# Fitting a minibinder to chorismate lyase

A phenylalanine on one strand of Streptomyces chorismate lyase lends an aromatic ring to a site otherwise rich in leucine, valine and alanine. Here a 79-residue minibinder is varied against that site, and each mutant is compared with the baseline, the best design up to that point. All structures and outcomes are a computer's predictions, and none is a laboratory measurement.

Target: MLVCADGSTTVLLDALIGEPVSVQVDHQRRVPAARIRHIGCHILGASPDALVIDRQSSILTSGKDVISVNRVVIAGRDSQKLIPPLEQPLGPYLKTAGFTLTREPIAVSRDIWPLDSAAPECVSKKYIINCGSAGRVYVHEMFNPGFVPLRRDGSSV

Starting binder: MSFFRDELSSDELADVLKFIRKQDPDAGVDFFKFLLFLEASDPPDGRINFEDLSKVLSNPSPKALELFEEYVRRRRRRQ

Predicted starting complex, target first:
Amino acid sequence: MLVCADGSTTVLLDALIGEPVSVQVDHQRRVPAARIRHIGCHILGASPDALVIDRQSSILTSGKDVISVNRVVIAGRDSQKLIPPLEQPLGPYLKTAGFTLTREPIAVSRDIWPLDSAAPECVSKKYIINCGSAGRVYVHEMFNPGFVPLRRDGSSV
Amino acid sequence: MSFFRDELSSDELADVLKFIRKQDPDAGVDFFKFLLFLEASDPPDGRINFEDLSKVLSNPSPKALELFEEYVRRRRRRQ
Repeated sequence: MLVCADGSTTVLLDALIGEPVSVQVDHQRRVPAARIRHIGCHILGASPDALVIDRQSSILTSGKDVISVNRVVIAGRDSQKLIPPLEQPLGPYLKTAGFTLTREPIAVSRDIWPLDSAAPECVSKKYIINCGSAGRVYVHEMFNPGFVPLRRDGSSV
Repeated sequence: MSFFRDELSSDELADVLKFIRKQDPDAGVDFFKFLLFLEASDPPDGRINFEDLSKVLSNPSPKALELFEEYVRRRRRRQ
């Protein structure tokens, strides 16, 4: 858990862009895990009737360009405490709030960038933050291909 | 690559990324993608699916590697 042990994707995006980035919460809802069964039940292990928090956010440049879109699903006994107050980045919040954290990678893969009608491919990362007895957090990050192009694999290295 | 992770903190990796980006923005992007690979390659149980992107992310560009090595050389001279 070296590179992003404390949720440093935001710190790395700051560095990549060369300016501070901000978080915008686009939606947040509480739904039964069965409504989003693959994530809520299969990945997070919640009972079908248990309420999970489904939160979507964007990371923005100072010029309001979207660098990434992120989906966070929070399950567990203390899931409400795992929601960052205000529009703070999730990782730094969890670390400073004192939760015990481990990260369980799921995938780094291709995905479809949702904010462009041309449906370009993008780099995608999925993982779980295990917060011990407090709960578990599913994270799906997609990076804008205008900032993080998927292609440079044309060499088939 | 594991020695790479052992010697640099998250804040130092951000500093490396800033250094690389300033010299060559495309190399910066390549290094960022490589960092995503490194994070995903250190799983507790090795259940990560890399098939789609493993070759892309595991092989940072020659320029990104050159700039990383230059950063490390500068860091060592200050220690």

Replacements are always in the binder, and target residues are labelled as such.

## The second and third helices

The first mutant combines L to Y at position 17, R to T at position 21 and K to D at position 55. In the binder's second helix, L17 rests on target L12, A15 and L16, while R21 lies against target L16 and I17 and hydrogen-bonds to the backbone of target A15 and L16. K55 only grazes target V157. Against the baseline, this mutant is predicted to be a poorer binder. It has no reliable pose, so its contacts cannot be read. Disturbed packing on the target's helix is a plausible cause.

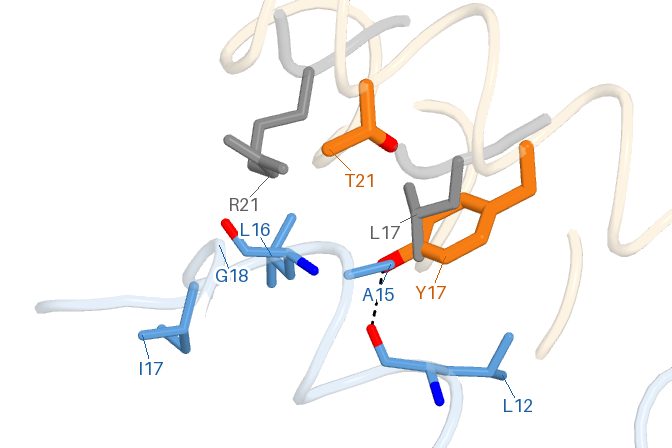
L to Y at position 17 and R to T at position 21 near target L12, A15, L16 and I17, with old side chains gray, new ones orange and target residues blue. Here and below, any dashes link polar atoms that lie close in one sampled model; a bond that most other predictions lack is treated as absent in the text.

Next come D to E at position 11, in the second helix, and F to K at position 37, in the third. Neither old residue has a lasting target contact. The predicted effect on binding is positive, and both enter the baseline. The binder shifts, and K37 lies against target V108 and V157, hydrogen-bonding to the latter's backbone, although binder D30 loses its salt bridge to target R152. E11 still makes no steady contact, so the likelier contributor is lysine, whose carbon chain can pack while its tip donates a hydrogen bond.

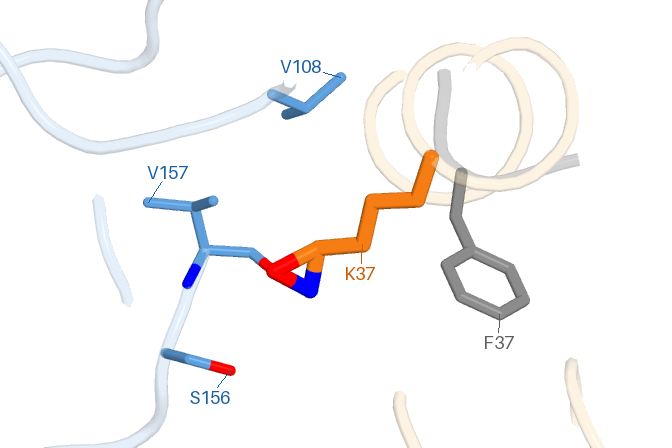
F to K at position 37, with target V108, S156 and V157.

L to A at position 38 and E to P at position 39 alter the third helix, where L38 has no regular partner and E39 just brushes target P105. Modelled target engagement is comparable to the baseline's, and the pair is set aside. Neither new residue holds onto the target, suggesting there is little to lose here in this pose.

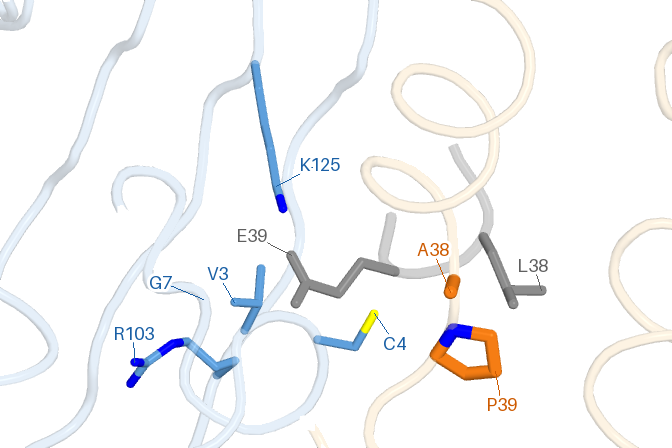
L to A at position 38 and E to P at position 39, with target V3, C4, G7, R103 and K125.

Let's talk about K to I at position 18 with R to V at position 21. Binder K18 leans on target A15, and R21 touches target L16 while hydrogen-bonding to the backbone of target A15. The pair hurts predicted binding badly. Both new residues keep the packing, but the hydrogen bond disappears and the pose moves. Valine cannot offer arginine's polar tip, and these branched side chains also suit a helix less well, so either effect may contribute.

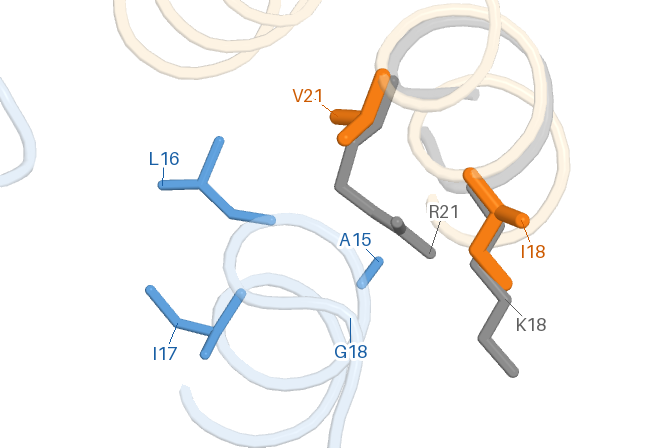
K to I at position 18 and R to V at position 21, with target A15, L16, I17 and G18.

## Around the rim and along the target's helix

N to Q at position 49, in the binder's strand, comes with P to L at position 60, in a loop. N49 has no persistent contact, and P60 skims target R151. The computed result is an essentially unchanged binder, so the baseline stands. The pose shifts, but neither new side chain engages the target, as expected of peripheral positions.

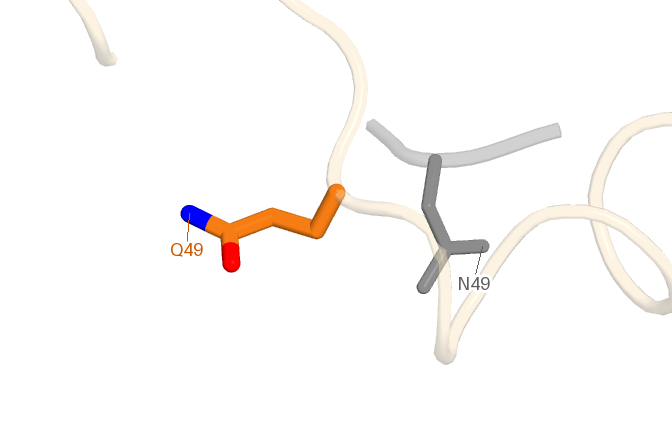
N to Q at position 49, with the old binder laid onto the new pose and no target residue near enough to draw.

The following mutant has R to N at position 21 and L to G at position 35. Binder R21 holds the target's helix at A15 and L16, and L35 sits against target L12. The expected effect on binding is negative. In a shifted pose, N21 still touches target L16 and bonds to its backbone, while G35 loses contact. Glycine removes a hydrophobic side chain and loosens helices, which may explain the loss, though the shorter residue at 21 could share the blame.

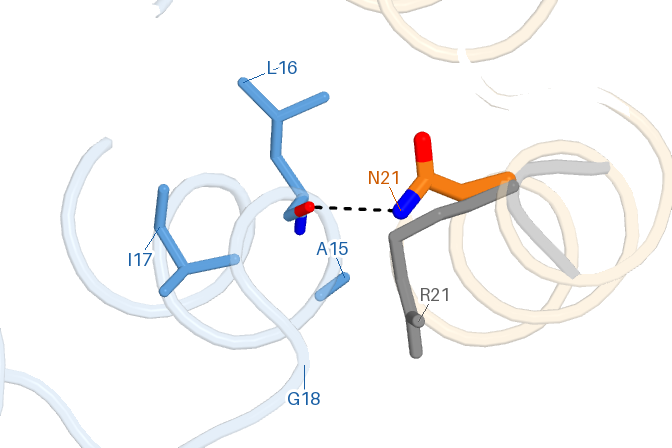
R to N at position 21, with target A15, L16, I17 and G18.

Now take K to R at position 18, E to Q at position 39 and V to R at position 56. Binder K18 rests on target A15, E39 hardly reaches target P105, and V56 has no steady partner. Predicted engagement improves, and all three are carried forward. As the binder resettles, R18 keeps its packing and adds a salt bridge to target D14. Q39 lies against target R103 and hydrogen-bonds to target K125, while R56 finds no partner. The new polar pairings are a reasonable explanation, but no single replacement can be credited.

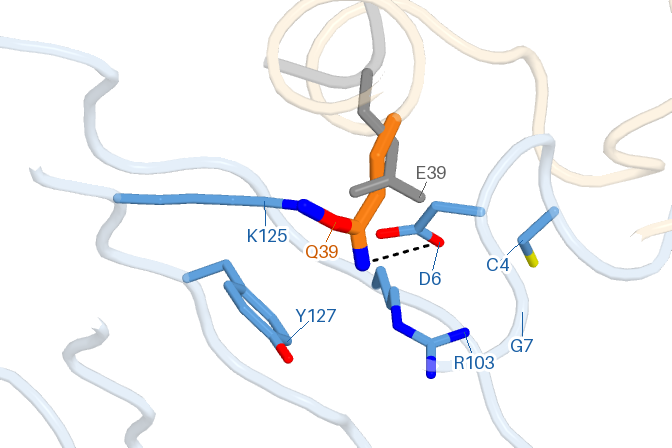
E to Q at position 39, with target D6, G7, R103, K125 and Y127.

Consider G to M at position 46, a loop residue in faint contact with target L2, C4 and A5. It makes no clear difference to modelled binding and is not kept. Methionine merely grazes target M1 and L2, apparently finding no pocket to fill.

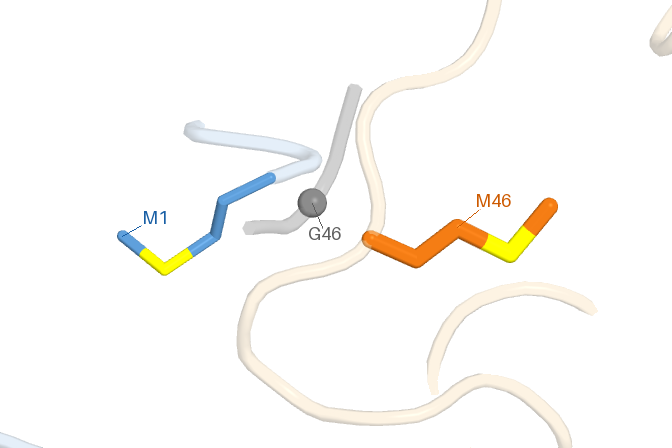
G to M at position 46 near target M1, with the old binder laid onto the new pose.

## The third helix and the strand beyond it

F to P at position 32, L to E at position 36 and A to N at position 40 run along one helical face. Binder F32 nestles among target L12, L13, L16, F143 and V148. L36 lies on target K125 and F143, and A40 brushes target P105. Against the baseline, the mutant is predicted to be a far poorer binder. No dependable pose emerges. Proline removes the aromatic ring and can break the helix, while glutamate brings charge to a hydrophobic patch, and either could be enough.

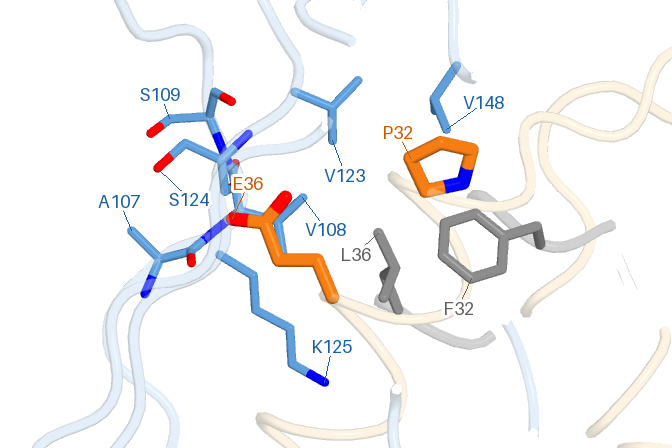
F to P at position 32 and L to E at position 36, laid onto the earlier pose with target V108, V123, K125 and V148.

R to E at position 47 reverses the charge of a strand residue that only skims target L2. The computed effect is neutral, leaving the baseline in place. Glutamate makes no steady contact, so charge here seems to matter little.

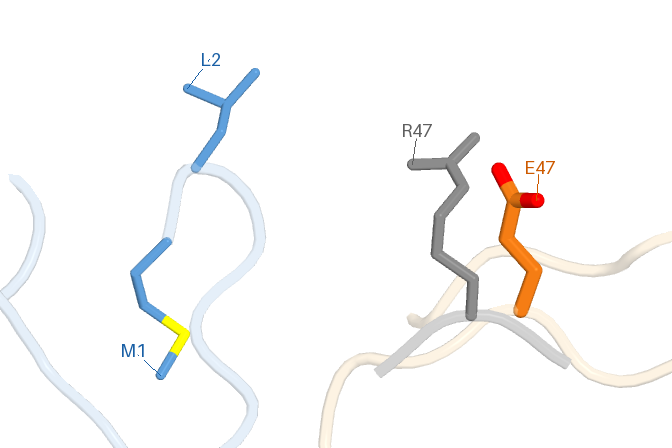
R to E at position 47, with target M1 and L2.

D to L at position 42 and S to E at position 61 both fall in loops. D42 grazes target C4, and S61 has no regular contact. Predicted engagement stays about level, and neither is adopted. The pose moves, yet neither new residue gains a partner, which suggests tolerant positions.

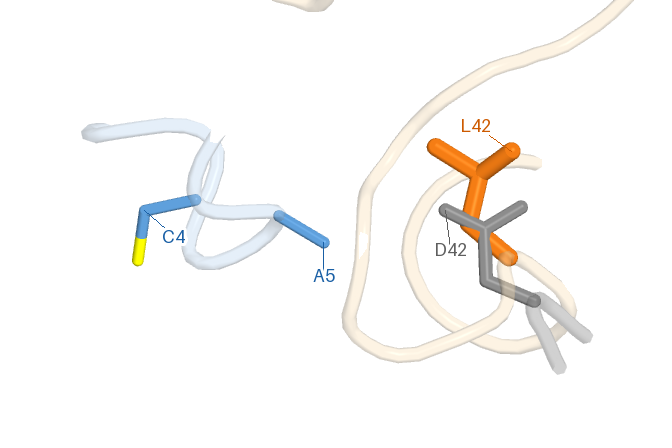
D to L at position 42, with target C4 and A5.

## Facing the target's helix and sheet

Let's turn to R to W at position 21 with I to L at position 48. Binder R21 lies along target L16 and I17 and bonds to the backbone of target A15 and L16, while I48 touches target L2. Predicted binding suffers greatly. Tryptophan scarcely reaches target L16 and makes neither hydrogen bond, and L48 loses contact. A rigid ring probably cannot follow the helix end as arginine does, though position 48 may also matter.

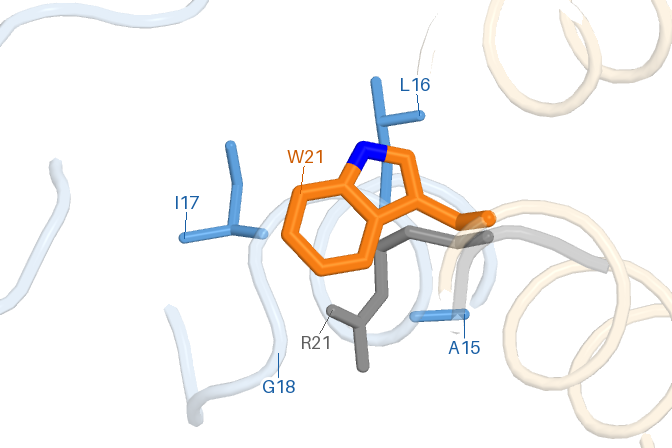
R to W at position 21, with target A15, L16, I17 and G18.

L to R at position 17 is tested alone, replacing the leucine seated on target L12, A15 and L16. The model makes this a much poorer binder than the baseline. It finds no trustworthy pose, presumably because a charge is costly to bury on this nonpolar surface. Together with the earlier tyrosine mutant, this suggests a spot suited to a compact aliphatic side chain.

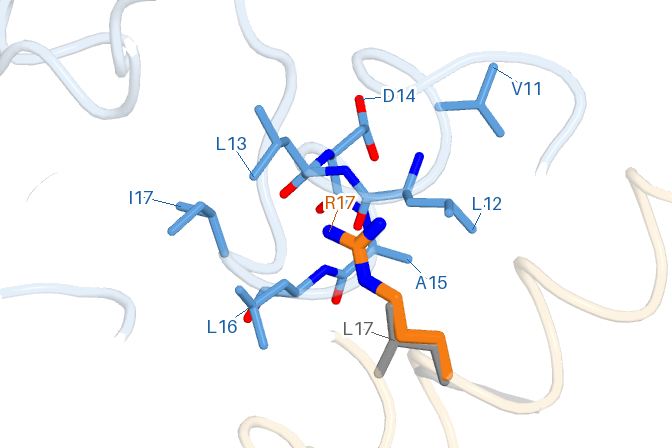
L to R at position 17, laid onto the earlier pose with target L12, A15 and L16.

L to Y at position 36 enlarges the residue lying on target K125 and F143. The predicted effect is strongly negative. Tyrosine keeps both partners and even hydrogen-bonds to target E141, so the contacts alone do not explain the result. The pose shifts, perhaps to accommodate the ring. An extra hydrogen bond evidently need not improve a design.

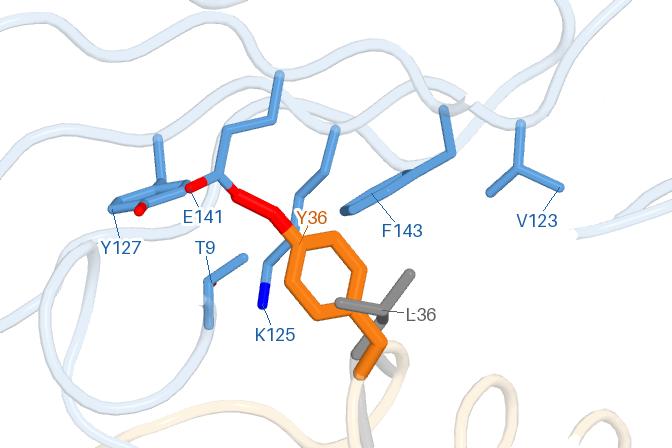
L to Y at position 36, with target V123, K125, E141 and F143.

A to S at position 40 adds a hydroxyl to a residue that just brushes target P105. Modelled engagement rises, and serine joins the baseline. It sits only lightly against target P105, A107, V108 and K125, and the clearer gains lie elsewhere. Binder L8 now packs on target V3, and binder Q39 and G46 hydrogen-bond to the backbone of target A5. The benefit may be indirect, through better seating of the target's N-terminal segment.

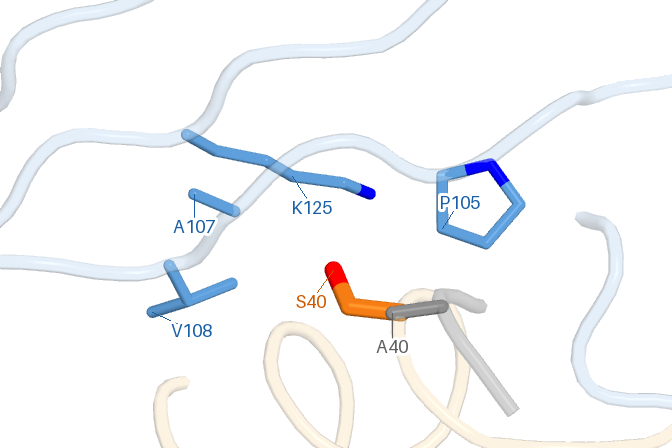
A to S at position 40, with target P105, A107, V108 and K125.

## The target's N-terminal segment

Now consider S to A at position 10 with K to F at position 37. Binder S10 lightly touches target C4, D6, G7 and K95, and K37 rests on target V157. The pair sharply reduces predicted binding. A10 and F37 make only glancing contacts, and binder D6 and L8 lose their backbone hydrogen bonds to target L2. Since gaining K37 accompanied an earlier improvement, losing it is the stronger suspect, though it is never changed alone.

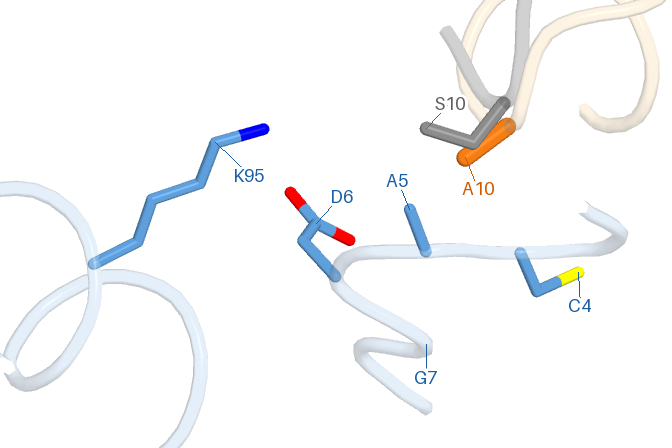
S to A at position 10, with target C4, D6, G7 and K95.

L to I at position 8 is paired with L to R at position 13. Binder L8, in a loop, packs on target M1 and V3 and pairs its backbone with target L2 and C4. L13, in the second helix, covers target V3 and A5. Relative to the baseline, the prediction is a poorer binder. The pose shifts, I8 loses its hold, R13 only grazes target L12, and neighbouring bonds to the target's N-terminus vanish. That segment appears to need the shape and nonpolar surface of one or both leucines.

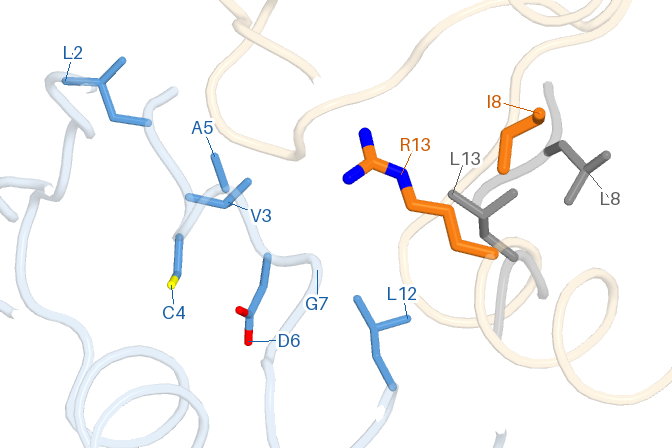
L to I at position 8 and L to R at position 13, with target L2, V3, C4, A5 and L12.

S to V at position 10 comes with D to G at position 45. Binder S10 skims target C4, D6, G7 and K95, while D45 has no steady contact. The expected effect on binding is neutral, and the baseline is retained. V10 packs on target A5, G7 and L12 and pairs its backbone with target C4, and G45 pairs with target D6. Losses elsewhere, including the salt bridge from binder R18 to target D14, may cancel these gains.

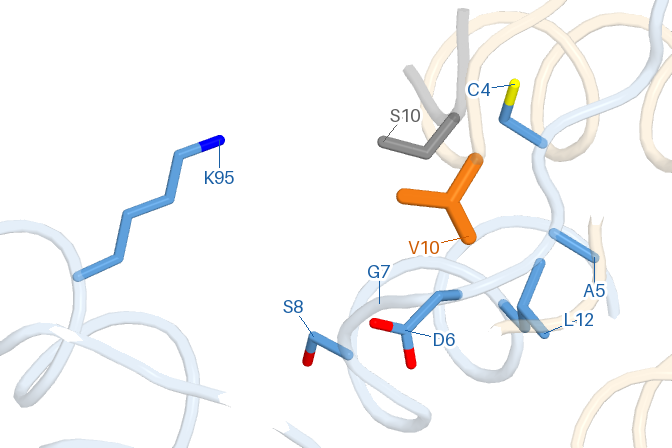
S to V at position 10, with target C4, A5, G7 and L12.

## What this target wants

The best design is the one formed by A to S at position 40. It also carries E11, R18, K37, Q39 and R56, has a confidently modelled interface, and is predicted to bind far better than the start.

Final binder: MSFFRDELSSEELADVLRFIRKQDPDAGVDFFKFLLKLQSSDPPDGRINFEDLSKRLSNPSPKALELFEEYVRRRRRRQ

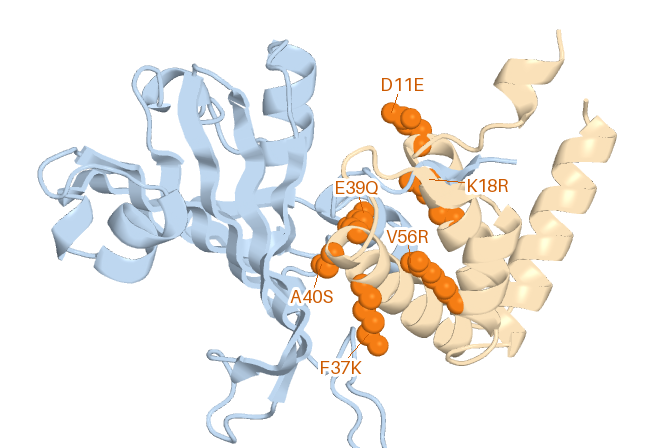
The whole final complex, with the target pale blue, the binder pale orange and side chains that differ from the start as orange spheres.

The predictions favor a closely fitted hydrophobic core. Binder L17 and L35 meet the helix around target L12, F32 spans that helix and target F143 and V148, and L36 lies on target F143 and K125. The evidence for leucine is most direct at positions 17 and 36, where single replacements fail. Binder L8 and L13, with backbone pairing from nearby residues and the binder's strand, hold the target's N-terminal segment.

Around this core, the predictions favor long polar side chains: R21 at the end of the target's helix, R18 beside target D14, K37 against target V157 and Q39 near target K125. These preferences are less certain because they come from combined replacements. A small serine is favored over alanine at position 40, while the changes tried at 42, 45, 46, 47, 49, 60 and 61 make little predicted difference.

The models argue against charge or extra bulk in the core, proline or glycine at the third helix's hydrophobic contacts, and trading R21 for a shorter or aromatic residue.